# Reading mutations in a nanobody against a SnoaL-like protein

The target is a SnoaL-like domain-containing protein, of which this sequence may be a single domain.

Target sequence: MSAIDVALRFVDRINARDVDGMVALMSERHRFVDSGGEEHVGRERMRQGWEQYFRMVPDYRVEVDESFAAGSIVVLLGTARGTYSRDGTLRPEDAWSTPAAWRAAISGGCVEEWRVYADNEPIRQRMADGPP

Its binding site combines helices, strands and loops, with a mix of hydrophobic, polar and charged side chains. The binder is a 124-residue nanobody (VHH) that reaches the site through three loops, CDR1, CDR2 and CDR3.

Starting nanobody: QVQLQESGGGLVQAGGSLRLSCAASGRTFLLYAMGWFRQAPGKEREFVAAIRIMMGLTYDADSVKGRFAISRDNAKNTVYLQMNSLKPEDTAVYYCAAESVAGRRSREENYDYWGQGTQVTVSS

This is the structural model for those sequences.
Amino acid sequence: MSAIDVALRFVDRINARDVDGMVALMSERHRFVDSGGEEHVGRERMRQGWEQYFRMVPDYRVEVDESFAAGSIVVLLGTARGTYSRDGTLRPEDAWSTPAAWRAAISGGCVEEWRVYADNEPIRQRMADGPP
Amino acid sequence: QVQLQESGGGLVQAGGSLRLSCAASGRTFLLYAMGWFRQAPGKEREFVAAIRIMMGLTYDADSVKGRFAISRDNAKNTVYLQMNSLKPEDTAVYYCAAESVAGRRSREENYDYWGQGTQVTVSS
């Protein structure tokens, strides 16, 4: 499998909200770098993080528009979207969509690093416009 | 659009423990992170610890690593700072803060909402 194929398979597991399938594609020392630049290491830590994320945003989706590779490094460009769950309910006013990019480092057919870059302006605008 | 209220400060002997609480109200589900800063007399405000709201991932300053732990009650929009093995150097006003937009980590200017602070005094 190409590095792009591995990265896109990981996206497929995200879009299925299949945490077990995502962890199966992670290397043992998998590193997640969030949009604020913080690094988090370890499969179990990331299992717990993704499980919580999908409870809070149960329709989270990564839409890939373009993909690029240089050796074992893959860059995906596209959009992240979802709806924040309040009390288990998805409301249209809690939906968000933002341009994003992902950098995946692939090693041994696994995702060694998943790094997120996101445009947070749409989220900032909702904080400014919405009622308390 | 987010209000923060700290509680749990007080006077404690060196080696002791305190737990600070920060209750958030308003549009808290859109927050990126919540955390704690502190300001000692005569010093600049410094980062202590934070939690990413959506994934529950935490990080803390080296000066408190292993002694302080940040956590969040998913149901109550409340963040806690458990402070153990307290030292006189931990004496400060502790501020709860919240970040609505991801910025560079540990940077005070990235936090949009602030509480009024709670005093922690550690006697020797």
């Amino acid at each position: 499998m190409s590095a792009i194929d591995v990265a896109l398979r990981f996206v497929d597991r995200i879009n299925a909200r299949d945490v077990d399938g995502m962890v199966a594609l992670m290397s043992e020392r998998h590193r997640f770098v969030d949009s604020g630049g913080e690094e988090h290491v370890g499969r179990e830590r990331m299992r717990q993080g993704w499980e919580q994320y999908f409870r809070m945003v149960p329709d989270y989706r990564v839409e890939v528009d373009e993909s690029f590779a240089a050796g074992s490094i893959v860059v995906l460009l596209g959009t992240a979207r979802g709806t924040y769950s309040r009390d288990g309910t998805l409301r249209p006013e809690d939906a968000w969509s933002t341009p994003a990019a992902w950098r995946a480092a692939i090693s041994g057919g696994c995702v060694e690093e998943w790094r997120v870059y996101a445009d947070n302006e749409p989220i900032r605008q909702r904080m400014a416009d919405g009622p308390p | 659009q987010v209000q923060l209220q700290e509680s749990g400060g007080g006077l404690v002997q060196a080696g002791g423990s305190l737990r600070l609480s920060c209750a958030a109200s308003g549009r808290t589900f859109l927050l990126y992170a919540m955390g704690w800063f502190r300001q000692a007399p005569g010093k600049e405000r410094e980062f202590v610890a934070a939690i990413r709201i959506m994934m529950g991932l935490t990080y803390d300053a080296d000066s408190v690593k292993g002694r302080f732990a940040i956590s969040r009650d998913n149901a109550k929009n409340t963040v806690y700072l458990q402070m153990n093995s307290l030292k006189p150097e931990d004496t400060a006003v502790y501020y709860c803060a919240a970040e609505s937009v991801a910025g560079r980590r540990s940077r005070e200017e990235n936090y949009d909402y602030w509480g009024q602070g709670t005093q922690v005094t550690v006697s020797s």

Residues are numbered sequentially along each chain, not by an antibody scheme. Every structure, gain, loss and neutral effect described here is computed rather than measured. Each trial mutates the baseline, the best nanobody so far, and is compared with it.

## 1. L30K and S100I

What happens with L30K in CDR1 and S100I in CDR3?

Result: Predicted binding is about the same, and the baseline stays. L30 lies against target Y84, R126 and M127. Lysine forms a salt bridge with target D94 but sits near the positive R126, so attraction and repulsion may cancel. I100 keeps serine's contact with target M127 and adds R124.

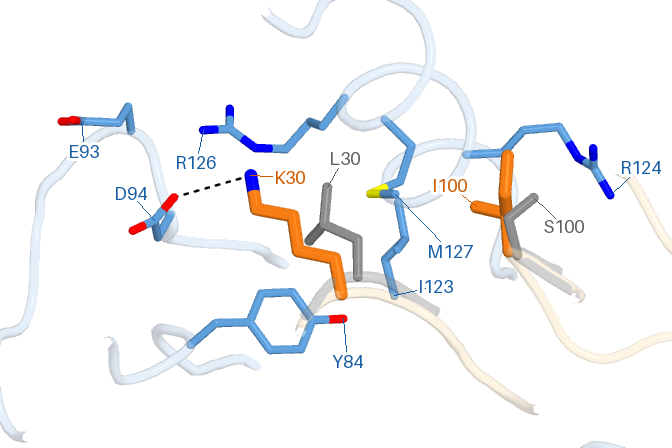
L30K and S100I near target Y84, D94, R124, R126 and M127, with old side chains gray, new ones orange and target residues blue. These views use one predicted model apiece and draw its polar contacts as dashes; the text counts only contacts that most of the models share.

## 2. L30G

What does removing this CDR1 side chain do?

Result: The modelled interface improves, and L30G enters the baseline. Glycine gives up leucine's contacts and only grazes target M127. Meanwhile, binder R105 gains a backbone hydrogen bond with target G36, and binder S106 bonds to target E38. The benefit may therefore be indirect, coming from how the loops settle.

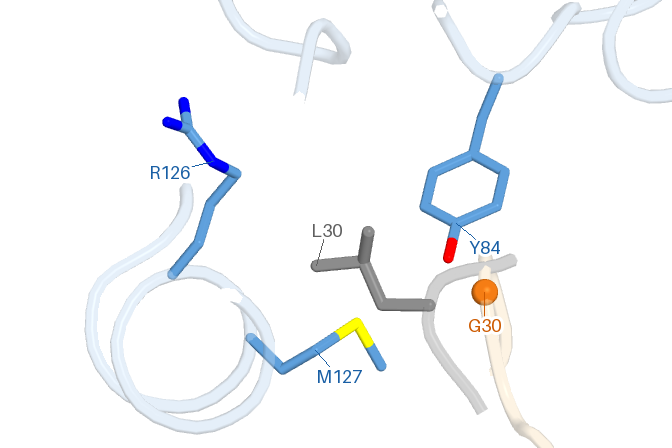
L30G beside target Y84, R126 and M127.

## 3. R104L

How does R104L in CDR3 fare?

Result: It is predicted to be tolerated, without gain, and is not kept. Both side chains merely brush target G36, suggesting that the charge contributes little. Binder T58 loses its backbone hydrogen bond to target R45 at no evident cost.

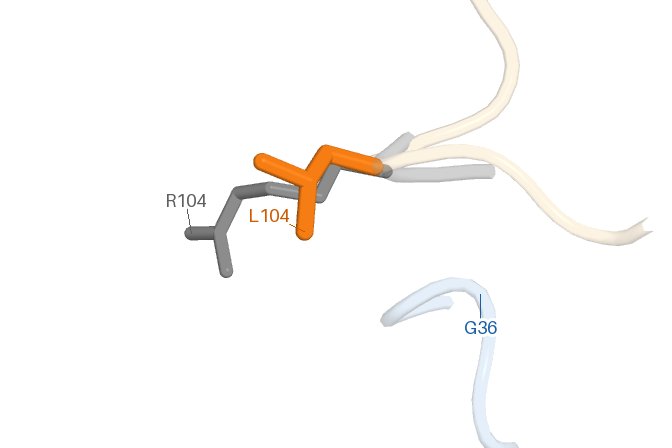
R104L beside target G36.

## 4. G30A and D112Y

What follows from G30A in CDR1 with D112Y in CDR3?

Result: Computed binding goes down sharply, and the pair is dropped. A30 only skims target R124, and position 112 has no consistent target contact before or after. Binder F29 loses target R86 and D94 while gaining A128, suggesting that CDR1 shifts. The contacts do not reveal which mutation is responsible.

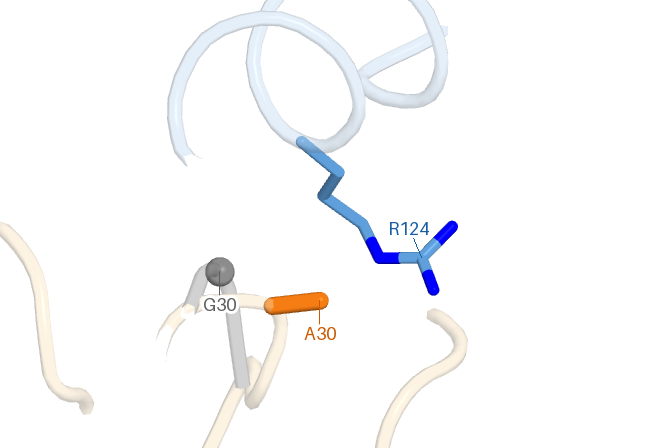
G30A near target R124, with the old binder overlaid on the new pose.

## 5. S100E

What is the effect of an acid at CDR3 position 100?

Result: Predicted binding is weaker, so serine stays. Serine hardly reaches target M127, whereas glutamate rests against it, plausibly a poor setting for a charge. Hydrogen bonds from binder R27 to target G130 and binder R105 to target G36 also disappear.

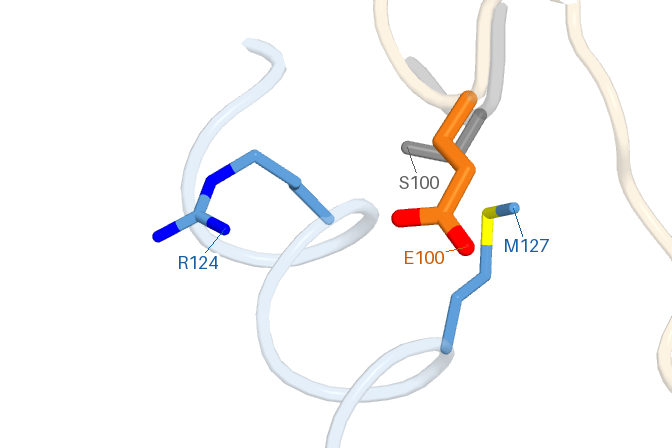
S100E near target R124 and M127.

## 6. L57S

How does L57S in CDR2 change things?

Result: The modelled interface deteriorates, and leucine is retained. It nestles against target F32, H40 and M46, while serine offers just a hydrogen bond to H40. That bond apparently cannot replace the hydrophobic contact. Binder F29 also loses target R86 and D94.

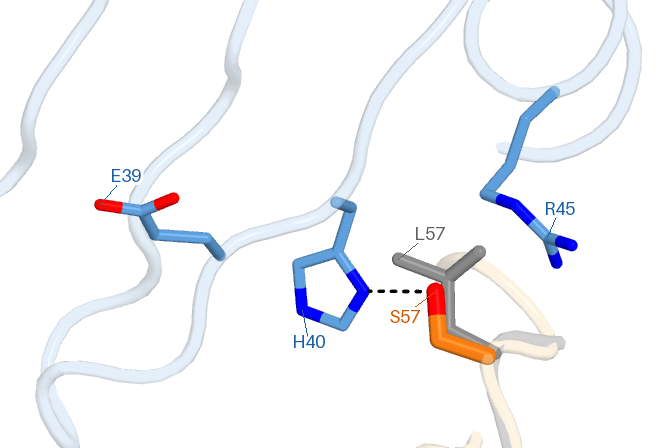
L57S near target E39, H40 and R45, with the old binder overlaid on the new pose.

## 7. R27Q and Y59R

What do R27Q in CDR1 and Y59R in CDR2 do together?

Result: The pair is predicted to impair binding and is discarded. Glutamine hydrogen-bonds to the backbone of target G130 and P131 but lacks arginine's packing against P131 and P132. R59 replaces tyrosine's contact with target E38 with a salt bridge, while binder Y32 trades bonds to target D34 and G36 for one to S35. A new salt bridge thus need not mean a net gain, though neither mutation can be blamed individually.

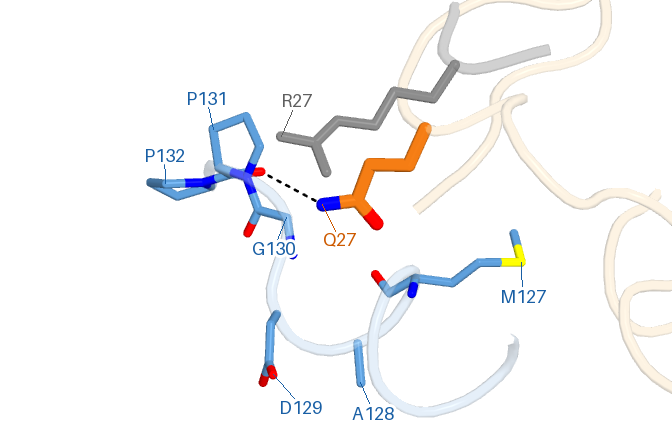
R27Q beside target residues M127 through P132.

## 8. Y32F and R105L

What comes of Y32F in CDR1 with R105L in CDR3?

Result: Computed binding goes up, and both join the baseline. Without the hydroxyl, binder residue 32 loses hydrogen bonds to target D34 and G36 and leans on N120. L105 lies against target E38 and bonds to it through its own backbone, while binder R104 takes over the backbone bond with target G36. This arrangement may suit the target's strand and loop better, but the credit belongs to the pair.

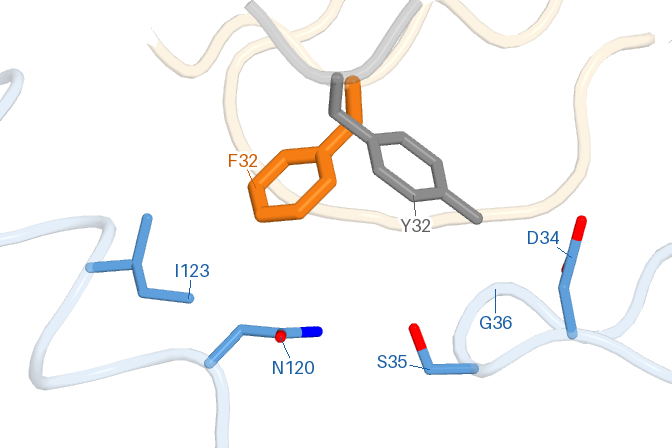
Y32F among target D34, S35, G36, N120 and I123.

## 9. G30L and L105A

What if G30L in CDR1 accompanies L105A in CDR3?

Result: Predicted binding holds steady, leaving the baseline as it is. Leucine makes fuller contact with target M127 than glycine does, and alanine preserves both the contact and the backbone bond with target E38. Glycine at 30 and a large side chain at 105 seem dispensable here, although opposing effects could cancel.

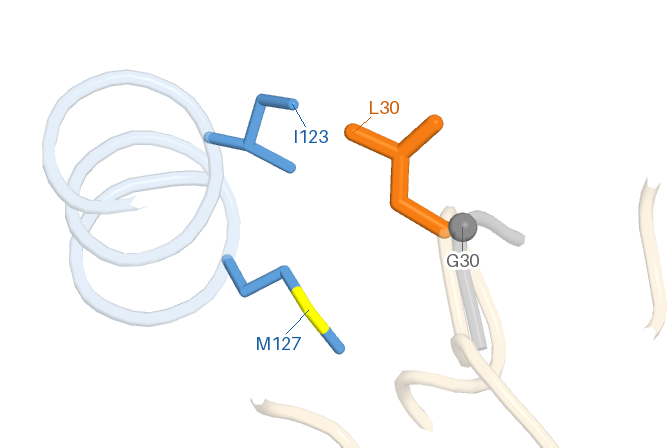
G30L near target I123 and M127.

## 10. R27K

Does it matter which positive residue occupies CDR1 position 27?

Result: Computed binding is essentially unchanged, so arginine stays. In this baseline it only grazes target D129, G130 and P131. Lysine hydrogen-bonds to the G130 backbone, but a bond near the target's probably flexible end may be worth little.

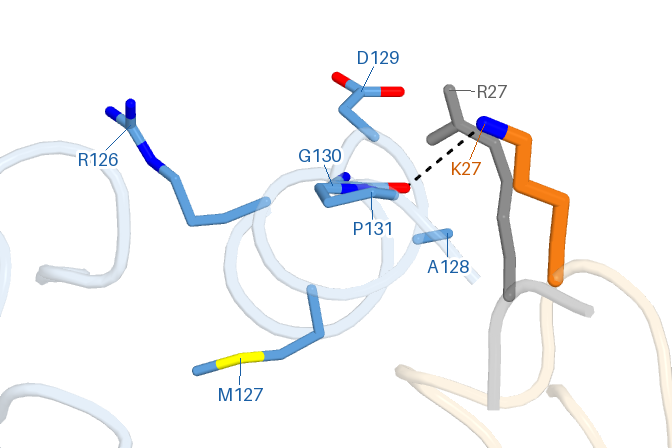
R27K beside target residues R126 through P131.

## 11. L57D and A102Q

How do L57D in CDR2 and A102Q in CDR3 fare?

Result: The pair is predicted to be severely damaging and is dropped. L57 contacts target H40, R45 and M46, while A102 lightly touches S35, G36 and N120. The variant cannot be placed reliably, so its contacts are unknown. An acid replacing leucine is a plausible cause, given L57S, but glutamine may contribute.

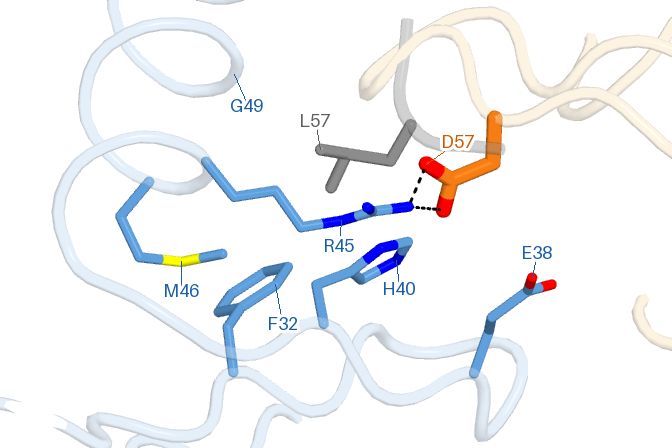
L57D with target F32, E38, H40, R45, M46 and G49.

## 12. F32P

What does proline do at CDR1 position 32?

Result: F32P is predicted to be tolerated but brings no advantage, and is not adopted. The ring's contact with target N120 vanishes, and proline finds no lasting partner. The ring itself therefore seems unlikely to explain the gain in trial 8.

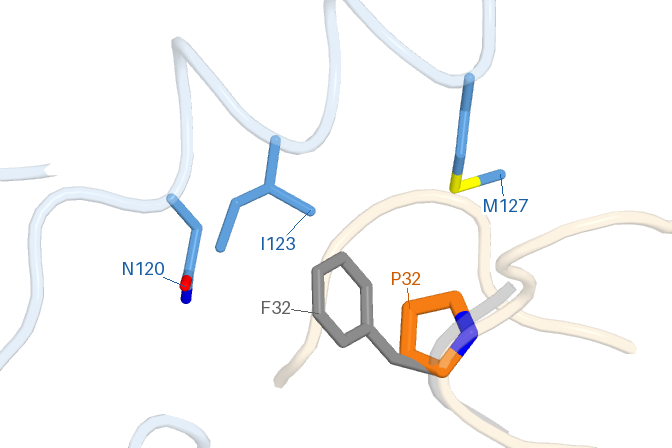
F32P near target N120, I123 and M127.

## 13. M54L

How does leucine compare with methionine at CDR2 position 54?

Result: The modelled interface is about as good, and methionine remains. Both residues fit against target Y53, M56 and Y84 and make a backbone hydrogen bond to Q52. This patch appears to accept either of these similarly sized hydrophobic side chains.

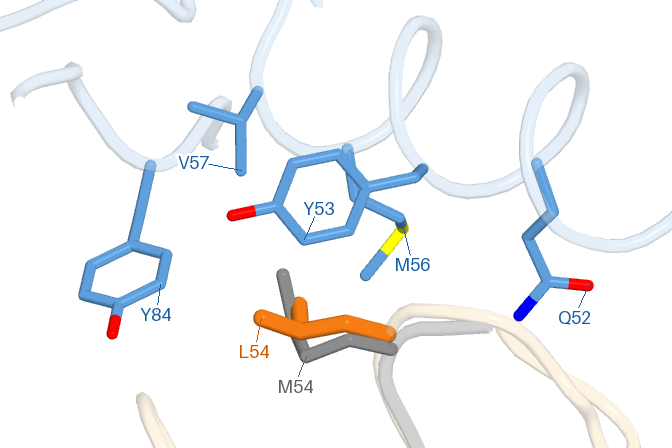
M54L among target Q52, Y53, M56, V57 and Y84.

## 14. G56N

What follows from G56N in CDR2?

Result: Predicted binding scarcely moves, so glycine stays. Neither residue does more than brush target Q52. Binder I53, M54 and T58 lose backbone hydrogen bonds to the target, but binder R27 gains contacts with target M127, G130 and P132, which may compensate.

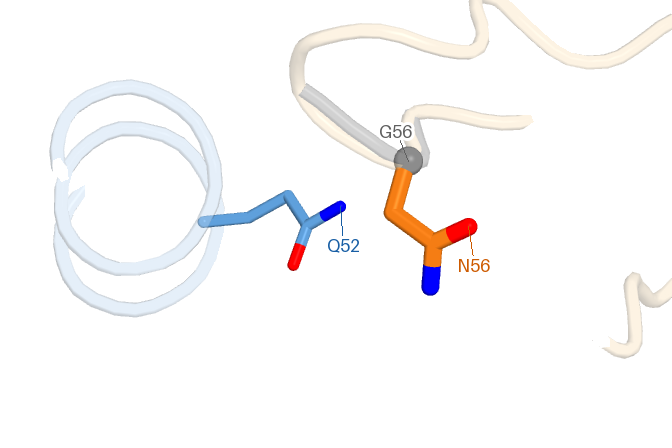
G56N beside target Q52.

## 15. F29M and R52Y

What happens with F29M in CDR1 and R52Y in CDR2?

Result: The modelled interface deteriorates greatly, and neither is kept. The nanobody docks differently: residue 29 leaves target Y84, R86 and D94 for E44, while residue 52 trades its salt bridge with target D34 for contact with M56 and M127. Either original residue, or both, may help fix the orientation.

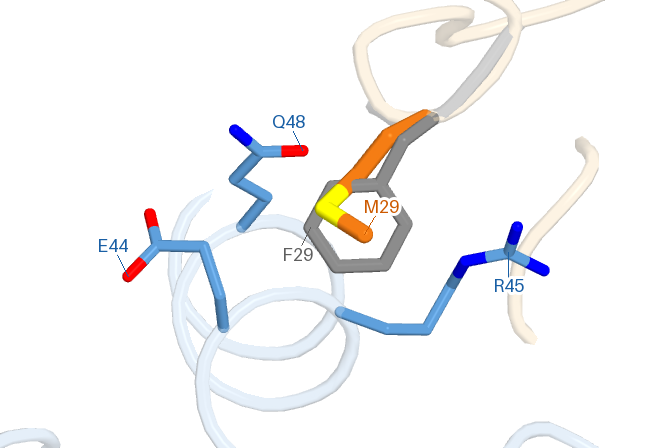
F29M with target E44, R45 and Q48, the old binder overlaid on the new pose.

## 16. F29W and L57R

What is the effect of F29W in CDR1 with L57R in CDR2?

Result: Predicted binding is far weaker, and the baseline stands. No dependable model of the complex emerges. Tryptophan could crowd the space F29 fills beside target Y84, R86 and D94, and arginine would put a positive charge where L57 meets target R45 and M46. Their effects cannot be separated.

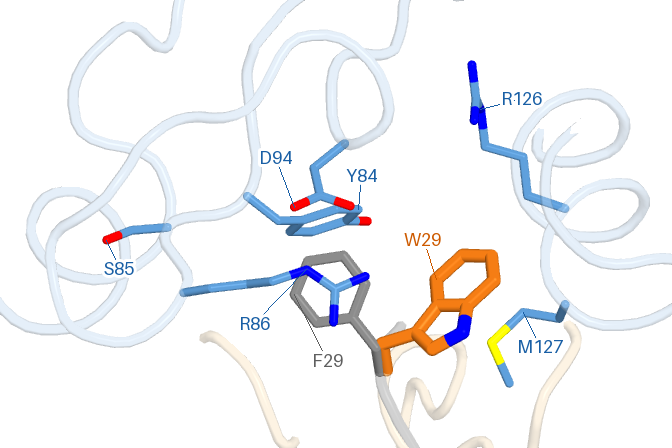
F29W near target Y84, R86 and D94, with the variant overlaid on the earlier design's pose.

## 17. M55D

What does an acid do at CDR2 position 55?

Result: M55D is predicted to impair binding severely and is discarded. Methionine sits among target F32, G49, W50 and Y53, a largely aromatic pocket, whereas the variant has no trustworthy placement. A short, charged side chain would probably fill this pocket poorly and be costly to bury.

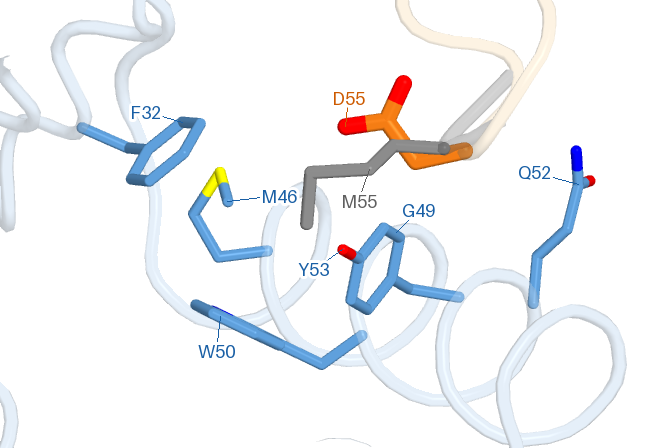
M55D with target F32, M46, G49, W50, Q52 and Y53, the variant overlaid on the earlier design's pose.

## What this target wants from a binder

The best design comes from trial 8 and carries L30G, Y32F and R105L. Its interface is confidently modelled, and its predicted binding is far stronger than the starting nanobody's.

Final nanobody: QVQLQESGGGLVQAGGSLRLSCAASGRTFGLFAMGWFRQAPGKEREFVAAIRIMMGLTYDADSVKGRFAISRDNAKNTVYLQMNSLKPEDTAVYYCAAESVAGRLSREENYDYWGQGTQVTVSS

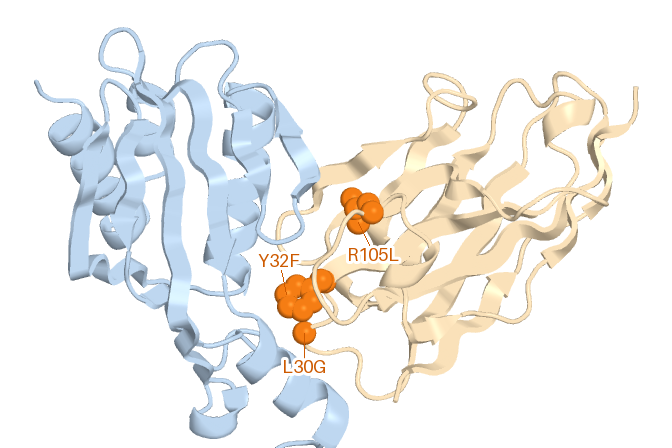
The whole final complex, with the target pale blue, the binder pale orange and side chains that differ from the start as orange spheres.

The predictions favor a hydrophobic CDR2: M55 in the target's aromatic pocket, L57 against target H40, R45 and M46, and methionine or leucine at 54 beside target Y53, M56 and Y84. They also favor keeping binder F29 against target Y84, R86 and D94, and binder R52 paired with target D34, although these two are changed only in combinations.

In CDR3, the favored design uses the backbone of residues 104 and 105 to bond with target G36 and E38, with little apparent need for long side chains. Binder positions 27, 32 and 56 accept some variety, while the benefit of glycine at 30 may depend on context.

The predictions argue against an acid at binder position 55 or 100, serine at 57 and, less certainly, either charge at 57. Overall, they favor preserving the hydrophobic contacts over trading them for polar ones.